Interviewer: The target is a YCII-related domain-containing protein from Actinomycetes.

Target sequence: MRTEFPRVSVVRRLGDSPRQRGSMNGETCPDLFELSDGSFAVIGTDRTEELDALLPADAARADYEKIVVITRDTLLRAKRDIPDA

Starting minibinder: MPMVVFDDKDRAVIIEFLKLMVDVAEKGYDVALLPSVDKNGNFKGQIIALPLPGEEEDEADLPSYPIIEYSKN

The predicted pose of the binder on its target:
Amino acid sequence: MRTEFPRVSVVRRLGDSPRQRGSMNGETCPDLFELSDGSFAVIGTDRTEELDALLPADAARADYEKIVVITRDTLLRAKRDIPDA
Amino acid sequence: MPMVVFDDKDRAVIIEFLKLMVDVAEKGYDVALLPSVDKNGNFKGQIIALPLPGEEEDEADLPSYPIIEYSKN
Repeated sequence: MRTEFPRVSVVRRLGDSPRQRGSMNGETCPDLFELSDGSFAVIGTDRTEELDALLPADAARADYEKIVVITRDTLLRAKRDIPDA
Repeated sequence: MPMVVFDDKDRAVIIEFLKLMVDVAEKGYDVALLPSVDKNGNFKGQIIALPLPGEEEDEADLPSYPIIEYSKN
């Protein structure tokens, strides 16, 4: 079995893994990756239902758009891995 | 599990956005993203600074969160 068409692949994680941050059950574990095409992926918690009300009235969120939460700890641990330029 | 990809060929633009997210985190907030992609595939999005977990998050108390808009174009 082989993957013949990786659109992108993960080159590296920014920051610590969820396990290094103490996440043991695997849910709601934000993460950050650099991808092979120079883009970055953010895994976050879908909290659209909880947070939709805080959007300003002109935010115009579509049904396919989700509000994704990344914790402060995830970002602080990733800081040193974000390139300066 | 929801995943947002910052699909922009200009690496410096994406790095700037990541730095904005970290800046918000350094001020003591979690970060909520409302990401979108226009029909040309260009990233645009908003960063919402959320109060720390454990603070009151009543909907009536949240409408003045700072929002940072970002668009490549």

Designer: Every structure and binding outcome here is predicted rather than measured.

Interviewer: The first round is D8E, in a binder loop where the aspartate only grazes target G38 and S39. What happens?

Designer: The swap is predicted to be harmless, and the starting design remains the incumbent, our best so far. Glutamate finds no stable partner, so its extra reach probably just carries the same charge into solvent.

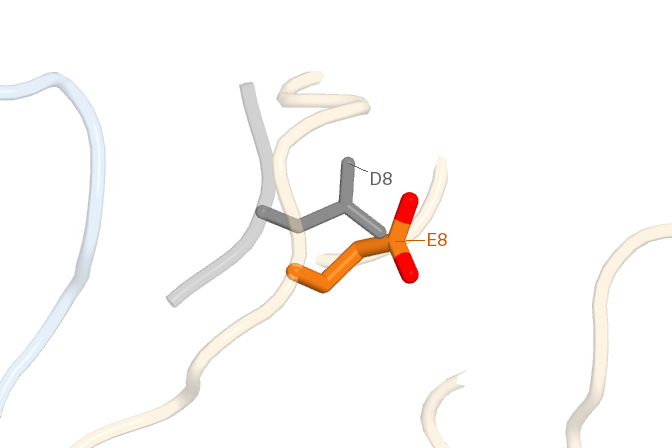
Binder swap D8E, with the old side chain gray and the new one orange; target residues, blue in close-ups, are too distant to appear here. Throughout, dashed lines are the polar contacts of just the one model drawn; only those that persist from model to model count as bonds in the text.

Interviewer: What about Q46T, on the binder's third strand? The glutamine has no lasting contact with the target.

Designer: That gives a better predicted binder, which becomes the incumbent. Threonine rests against target L55, while binder M1 gains contacts with target C29 and G44, and binder V5 with target L35. Threonine branches close to the backbone, a shape that suits strands, so it may steady this one while offering the leucine a methyl group.

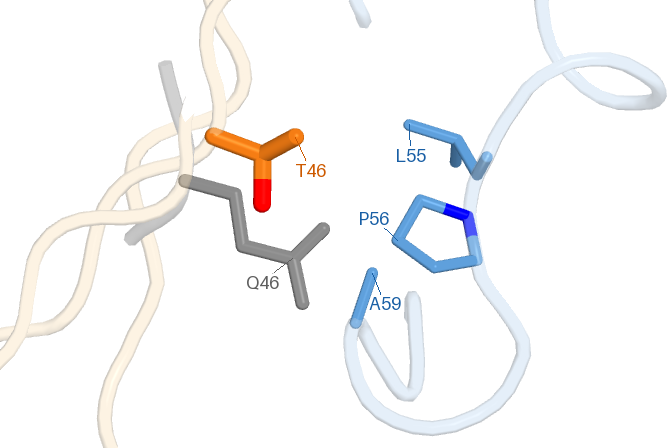
Binder swap Q46T beside target L55, P56 and A59.

Interviewer: On the second strand, binder D30 touches target T71 and hydrogen bonds to the backbone of target R72. How does D30N fare?

Designer: Predicted binding is about the same, so the incumbent stays. Asparagine preserves both interactions, which suggests that a small polar group is enough here and the negative charge is dispensable.

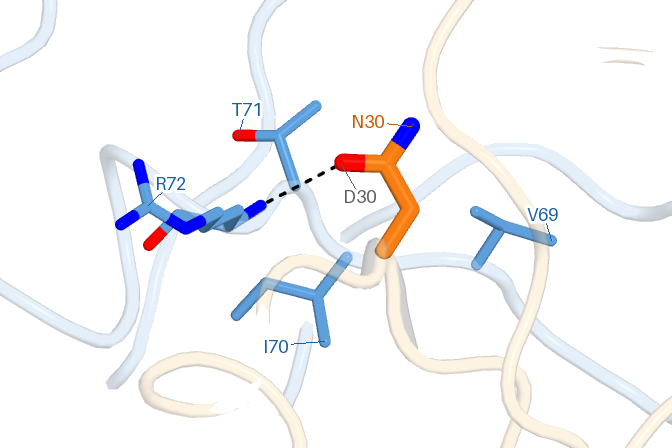
Binder swap D30N with target V69, I70, T71 and R72.

Interviewer: Further along that strand comes L34F. The leucine lies against target L55, R61, E65 and I67.

Designer: This one is predicted to be harmless, and it isn't kept. Phenylalanine holds the same neighbors and also reaches target A59. There seems to be room for a ring, but leucine may already cover the useful surface.

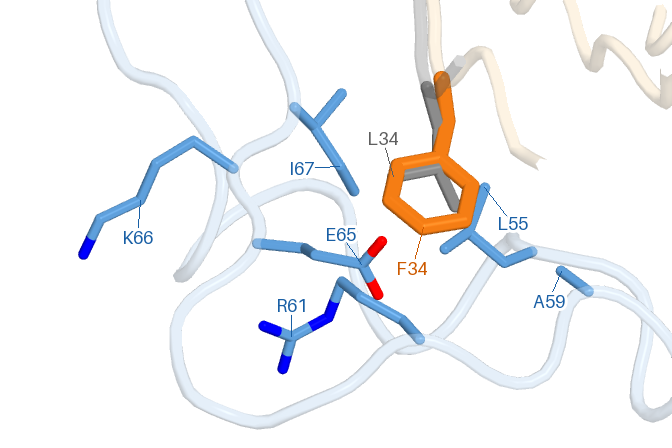
Binder swap L34F among target L55, A59, R61, E65 and I67.

Interviewer: In the binder's helix, V22 meets target L75, K79 and I82. What does V22I do?

Designer: It makes neither a better nor a poorer predicted binder, so valine stays. Isoleucine still meets target L75 and K79 but loses I82. Both side chains are branched and hydrophobic, and the extra carbon apparently buys nothing.

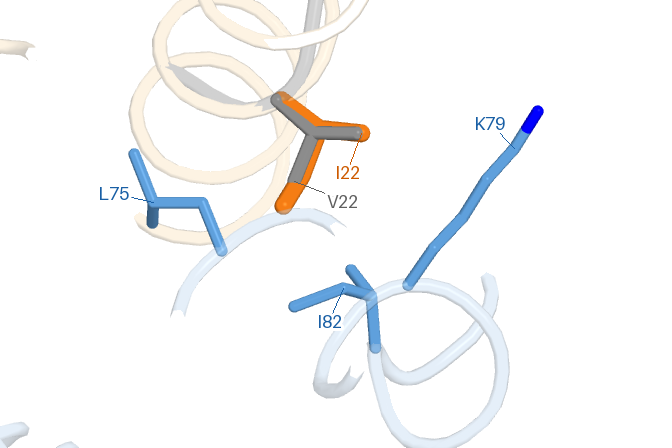
Binder swap V22I with target L75, K79 and I82.

Interviewer: E26R reverses a charge on that helix. The glutamate touches target L76 and K79, forming a salt bridge with the lysine.

Designer: The reversal is predicted to be harmless, though it isn't adopted. Arginine keeps the contact with target L76 but puts a positive charge near K79. The salt bridge may be worth little, as is common where water competes for both charges.

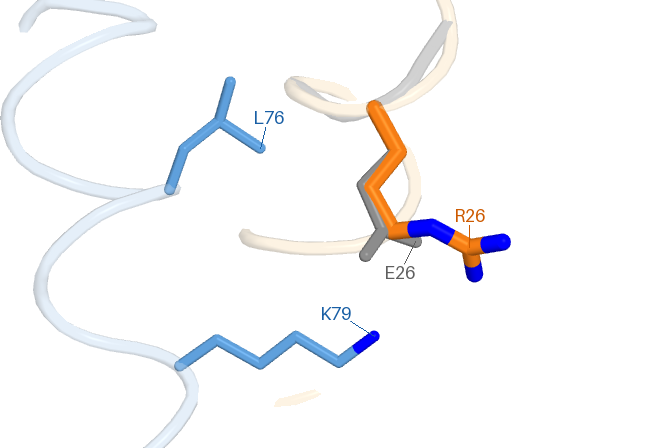
Binder swap E26R near target L76 and K79.

Interviewer: Also in the helix, binder L18 nestles against target L32, F40 and I82. What comes of L18V?

Designer: Predicted binding holds level, and the incumbent is unchanged. The shorter valine no longer reaches target L32 but still touches F40 and I82, which may be all this part of the hydrophobic patch requires.

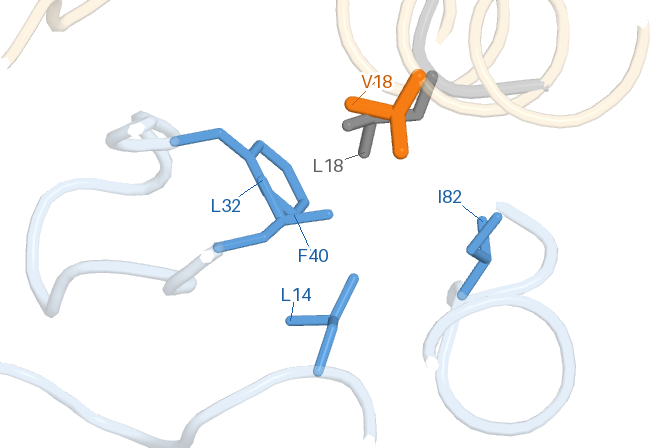
Binder swap L18V with target L14, L32, F40 and I82.

Interviewer: And M21R? That helix methionine leans on target L75.

Designer: The result is a poorer predicted binder, so methionine stays. Arginine still touches target L75, and binder D30 gains a salt bridge with target R72, but binder V5 and D7 lose their respective contacts with target A41 and S39. A likely cost is placing a charged group in hydrophobic surroundings, where it must give up water.

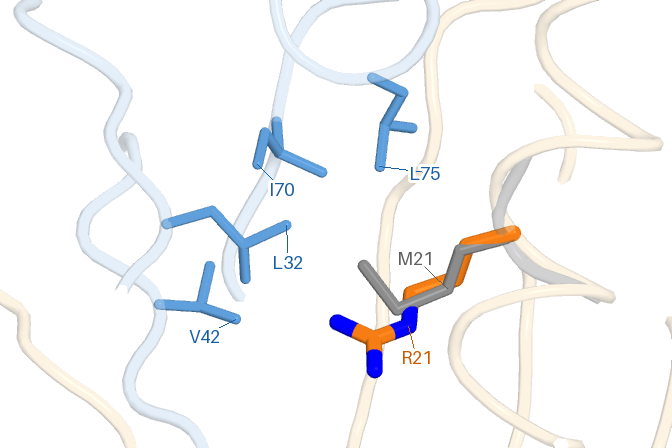
Binder swap M21R amid target L32, V42, I70 and L75.

Interviewer: The next round is V5I, on the binder's first strand, where valine contacts target L35 and A41.

Designer: It is predicted to be harmless and isn't carried forward. Isoleucine has the same two partners and shares valine's preference for strands, so it probably does the same job.

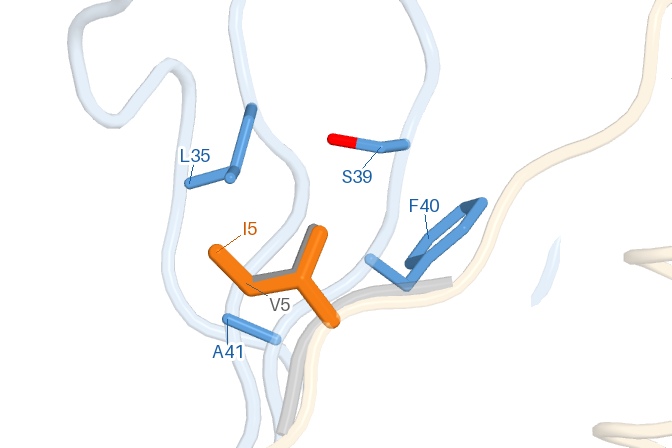
Binder swap V5I alongside target L35, S39, F40 and A41.

Interviewer: Binder L33, on the second strand, touches target V42 and pairs its backbone with that of target V68. What about L33F?

Designer: The prediction is about even, and leucine stays. Phenylalanine keeps those interactions and adds side-chain contact with target V68 and I70. Among other shifts, however, binder V5 loses target L35 and A41, so gains and losses may cancel.

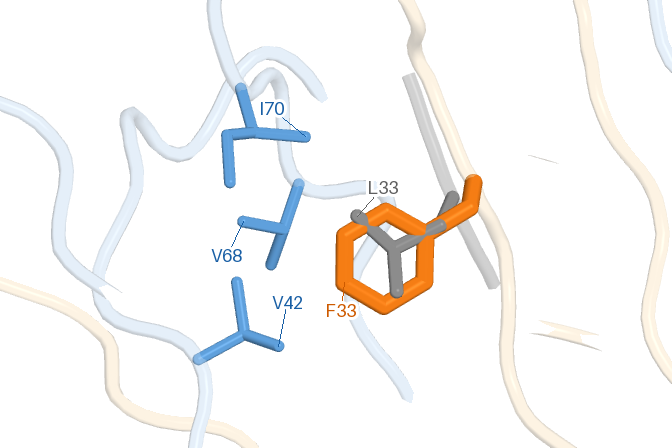
Binder swap L33F with target V42, V68 and I70.

Interviewer: E69P is on the binder's fourth strand. The glutamate touches target P56 and sits near the like charge of target D58.

Designer: That swap is predicted to be harmless, without displacing the incumbent. Proline makes no sustained contact with the target. Relief from repulsion might offset the lost contact, or this position near the chain's end may simply matter little.

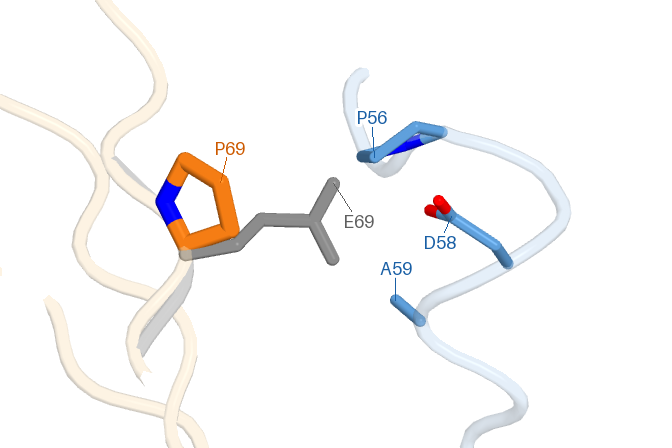
Binder swap E69P near target P56, D58 and A59.

Interviewer: Back on the second strand, binder S36 hydrogen bonds to target E65. How does S36M compare?

Designer: It is a comparable predicted binder, so serine remains. Methionine lies along target R61 and E65, giving up the hydrogen bond, and binder K44 loses its bonds to the backbone of target D58 and A59. This looks like an even trade of polar interactions for surface contact.

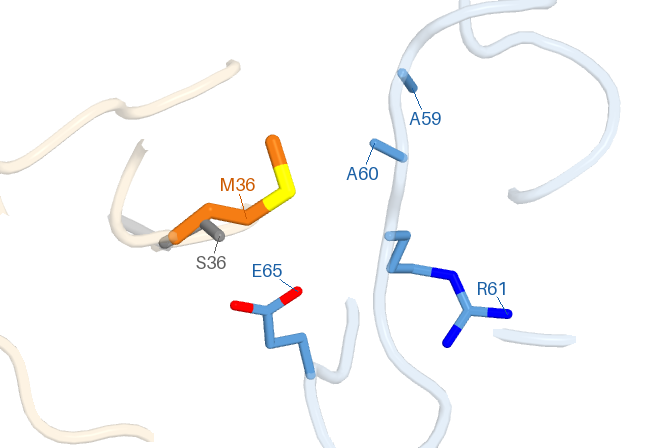
Binder swap S36M with target A59, A60, R61 and E65.

Interviewer: On the same strand, binder A32 only brushes target L51, I67, V68 and V69. What happens with A32I?

Designer: It is predicted to be very harmful and is dropped. Isoleucine does contact target L51, but binder M1, V4 and V5 lose their contacts with target G44, V68 and A41, respectively. Position 32 sits between binder V31 and L33, which both hydrogen bond to the target's backbone. My inference is that alanine lets the chains approach closely, while a bulky branch disturbs the fit. Light contact need not mean spare room.

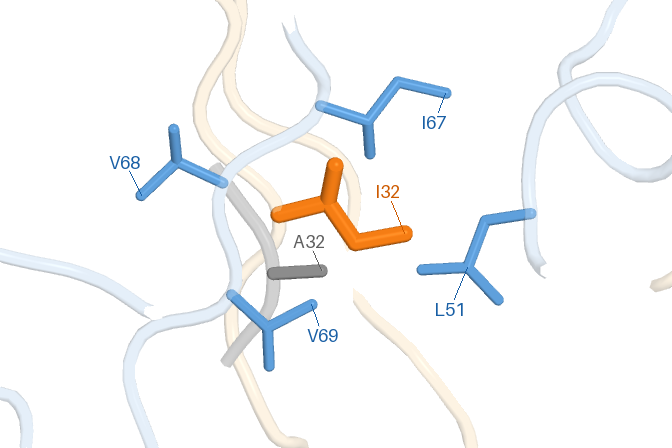
Binder swap A32I among target L51, I67, V68 and V69.

Interviewer: M1F changes the loop at the binder's N-terminus, where methionine touches target C29, I43 and G44.

Designer: Predicted binding hardly moves, and the incumbent stands. Phenylalanine keeps target I43 and picks up T28 in place of C29 and G44. One large hydrophobic side chain seems to serve about as well as the other.

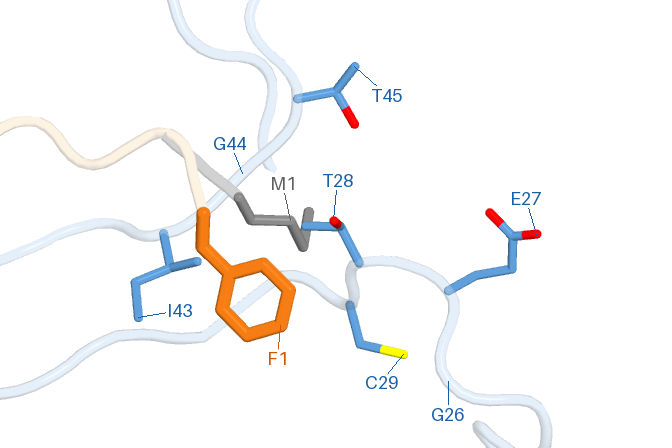
Binder swap M1F with target T28, C29, I43 and G44.

Interviewer: What does M21F do, at the helix position where methionine meets target L75?

Designer: It is predicted to be harmful, so it isn't kept. The ring still meets target L75, but binder I15 loses target F40, and binder K44 loses its bond to the backbone of target A59. Since arginine also fares worse, charge can't be the whole explanation. The site may prefer a side chain that is both nonpolar and flexible.

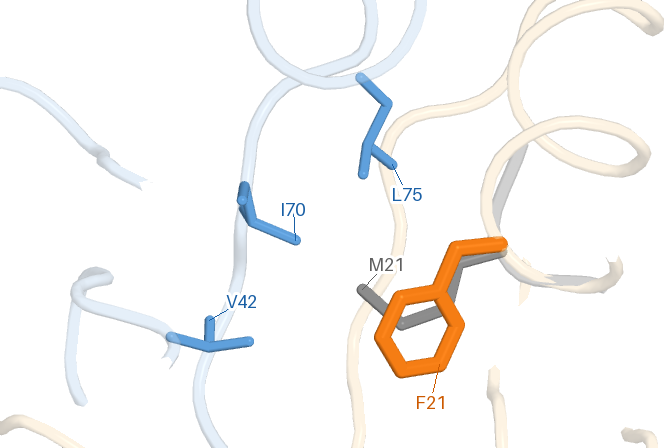
Binder swap M21F beside target V42, I70 and L75.

Interviewer: Then there is L18I, replacing the helix leucine that contacts target L32, F40 and I82.

Designer: This is predicted to be harmless, and leucine stays. Like valine, isoleucine retains target F40 and I82 while losing L32. Together, the two swaps suggest that this contact with target L32 is optional.

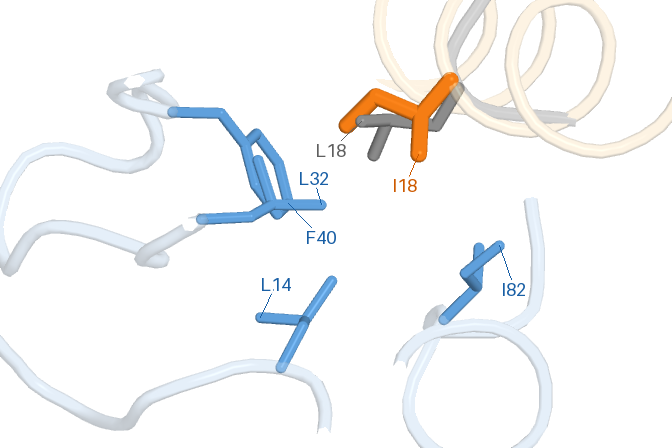
Binder swap L18I with target L14, L32, F40 and I82.

Interviewer: How about M1S? The incumbent's terminal methionine rests on target C29, I43 and G44.

Designer: The swap is predicted to be helpful, and it joins Q46T in a new incumbent. Serine only skims target T28 and I43, so the contacts don't explain the gain. With methionine and phenylalanine about equal, one possibility is that a small polar residue is easier to accommodate at this end of the chain.

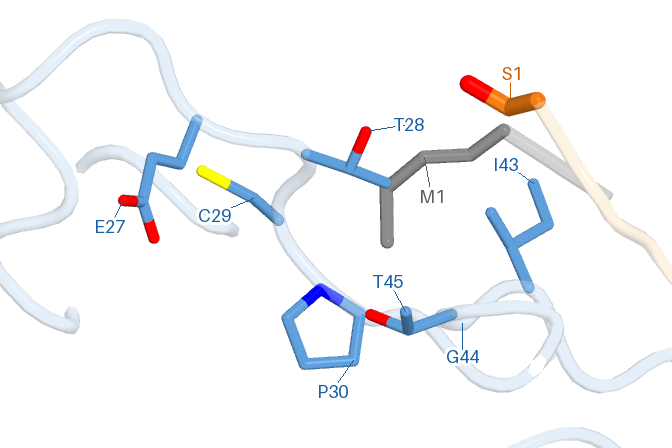
Binder swap M1S near target T28, C29, I43 and G44.

Interviewer: From that incumbent comes L33Y. The second-strand leucine touches target V42 and shares a backbone hydrogen bond with target V68.

Designer: That makes a poorer predicted binder, and it is set aside. Tyrosine keeps both interactions and adds side-chain contact with target V68 and I70, just as phenylalanine does. Binder K19 gains a salt bridge with target D84, but binder P2 loses its backbone bond to target G44, and binder V4 and V5 lose contacts too. The hydroxyl may be costly among nonpolar neighbors, though the comparison with phenylalanine is imperfect because M1S is now present.

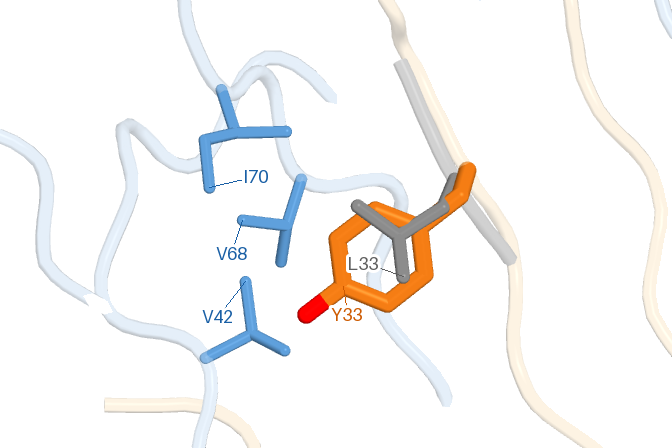
Binder swap L33Y with target V42, V68 and I70.

Interviewer: On the third strand, binder K44 hydrogen bonds to the backbone of target D58 and A59. What follows from K44R?

Designer: It is predicted to be harmless, and the incumbent keeps lysine. Arginine makes only glancing contact with those two residues, which suggests that the hydrogen bonds contribute little overall.

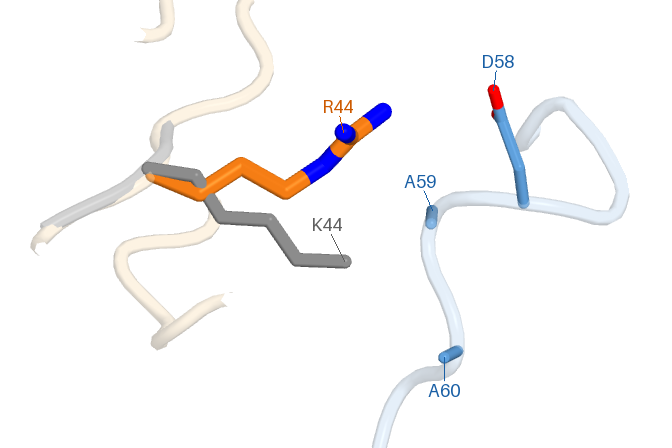
Binder swap K44R beside target D58, A59 and A60.

Interviewer: Which design ranks highest overall?

Designer: The one carrying M1S/Q46T, a far better predicted binder than the start.

Its sequence: SPMVVFDDKDRAVIIEFLKLMVDVAEKGYDVALLPSVDKNGNFKGTIIALPLPGEEEDEADLPSYPIIEYSKN

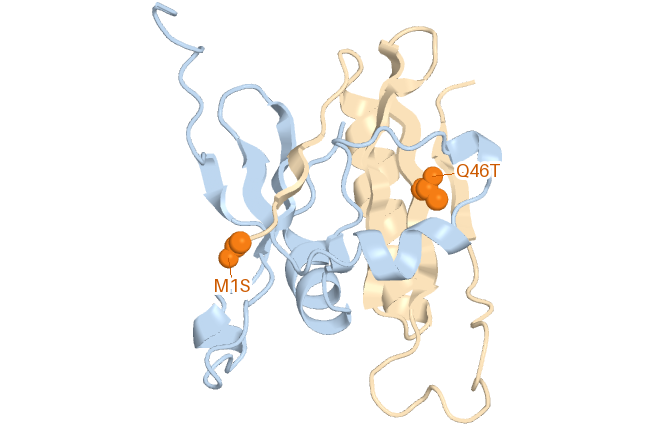
The whole final complex, with the target pale blue, the binder pale orange and the side chains changed by M1S/Q46T as orange spheres.

Interviewer: So what does this target want from a binder?

Designer: The predictions favor backbone pairing supported by hydrophobic side chains. Binder P2, V4 and F6 hydrogen bond to the backbone of target G44, V42 and F40, while binder V31 and L33 pair with target I70 and V68. The helix lays a nonpolar face alongside: binder I14, I15 and L18 cover target F40, binder M21 and A25 meet target L75, and binder V22 meets target K79 and I82.

Within that framework, they favor a small alanine at binder position 32, flexible methionine at 21, and leucine or phenylalanine at 33. Binder positions 5, 18, 22 and 34 accept the hydrophobic alternatives tried. Serine is preferred at 1 and threonine at 46, although neither holds a steady target contact in the final model, so their benefit may be indirect. The polar interactions at binder positions 26, 36 and 44 each appear replaceable.

The things to avoid in the binder are a charge or a ring at 21, tyrosine at 33 and, above all, branched bulk at 32. None of the swaps to a larger side chain improves predicted binding, so preserving the close fit seems to matter more than adding contacts.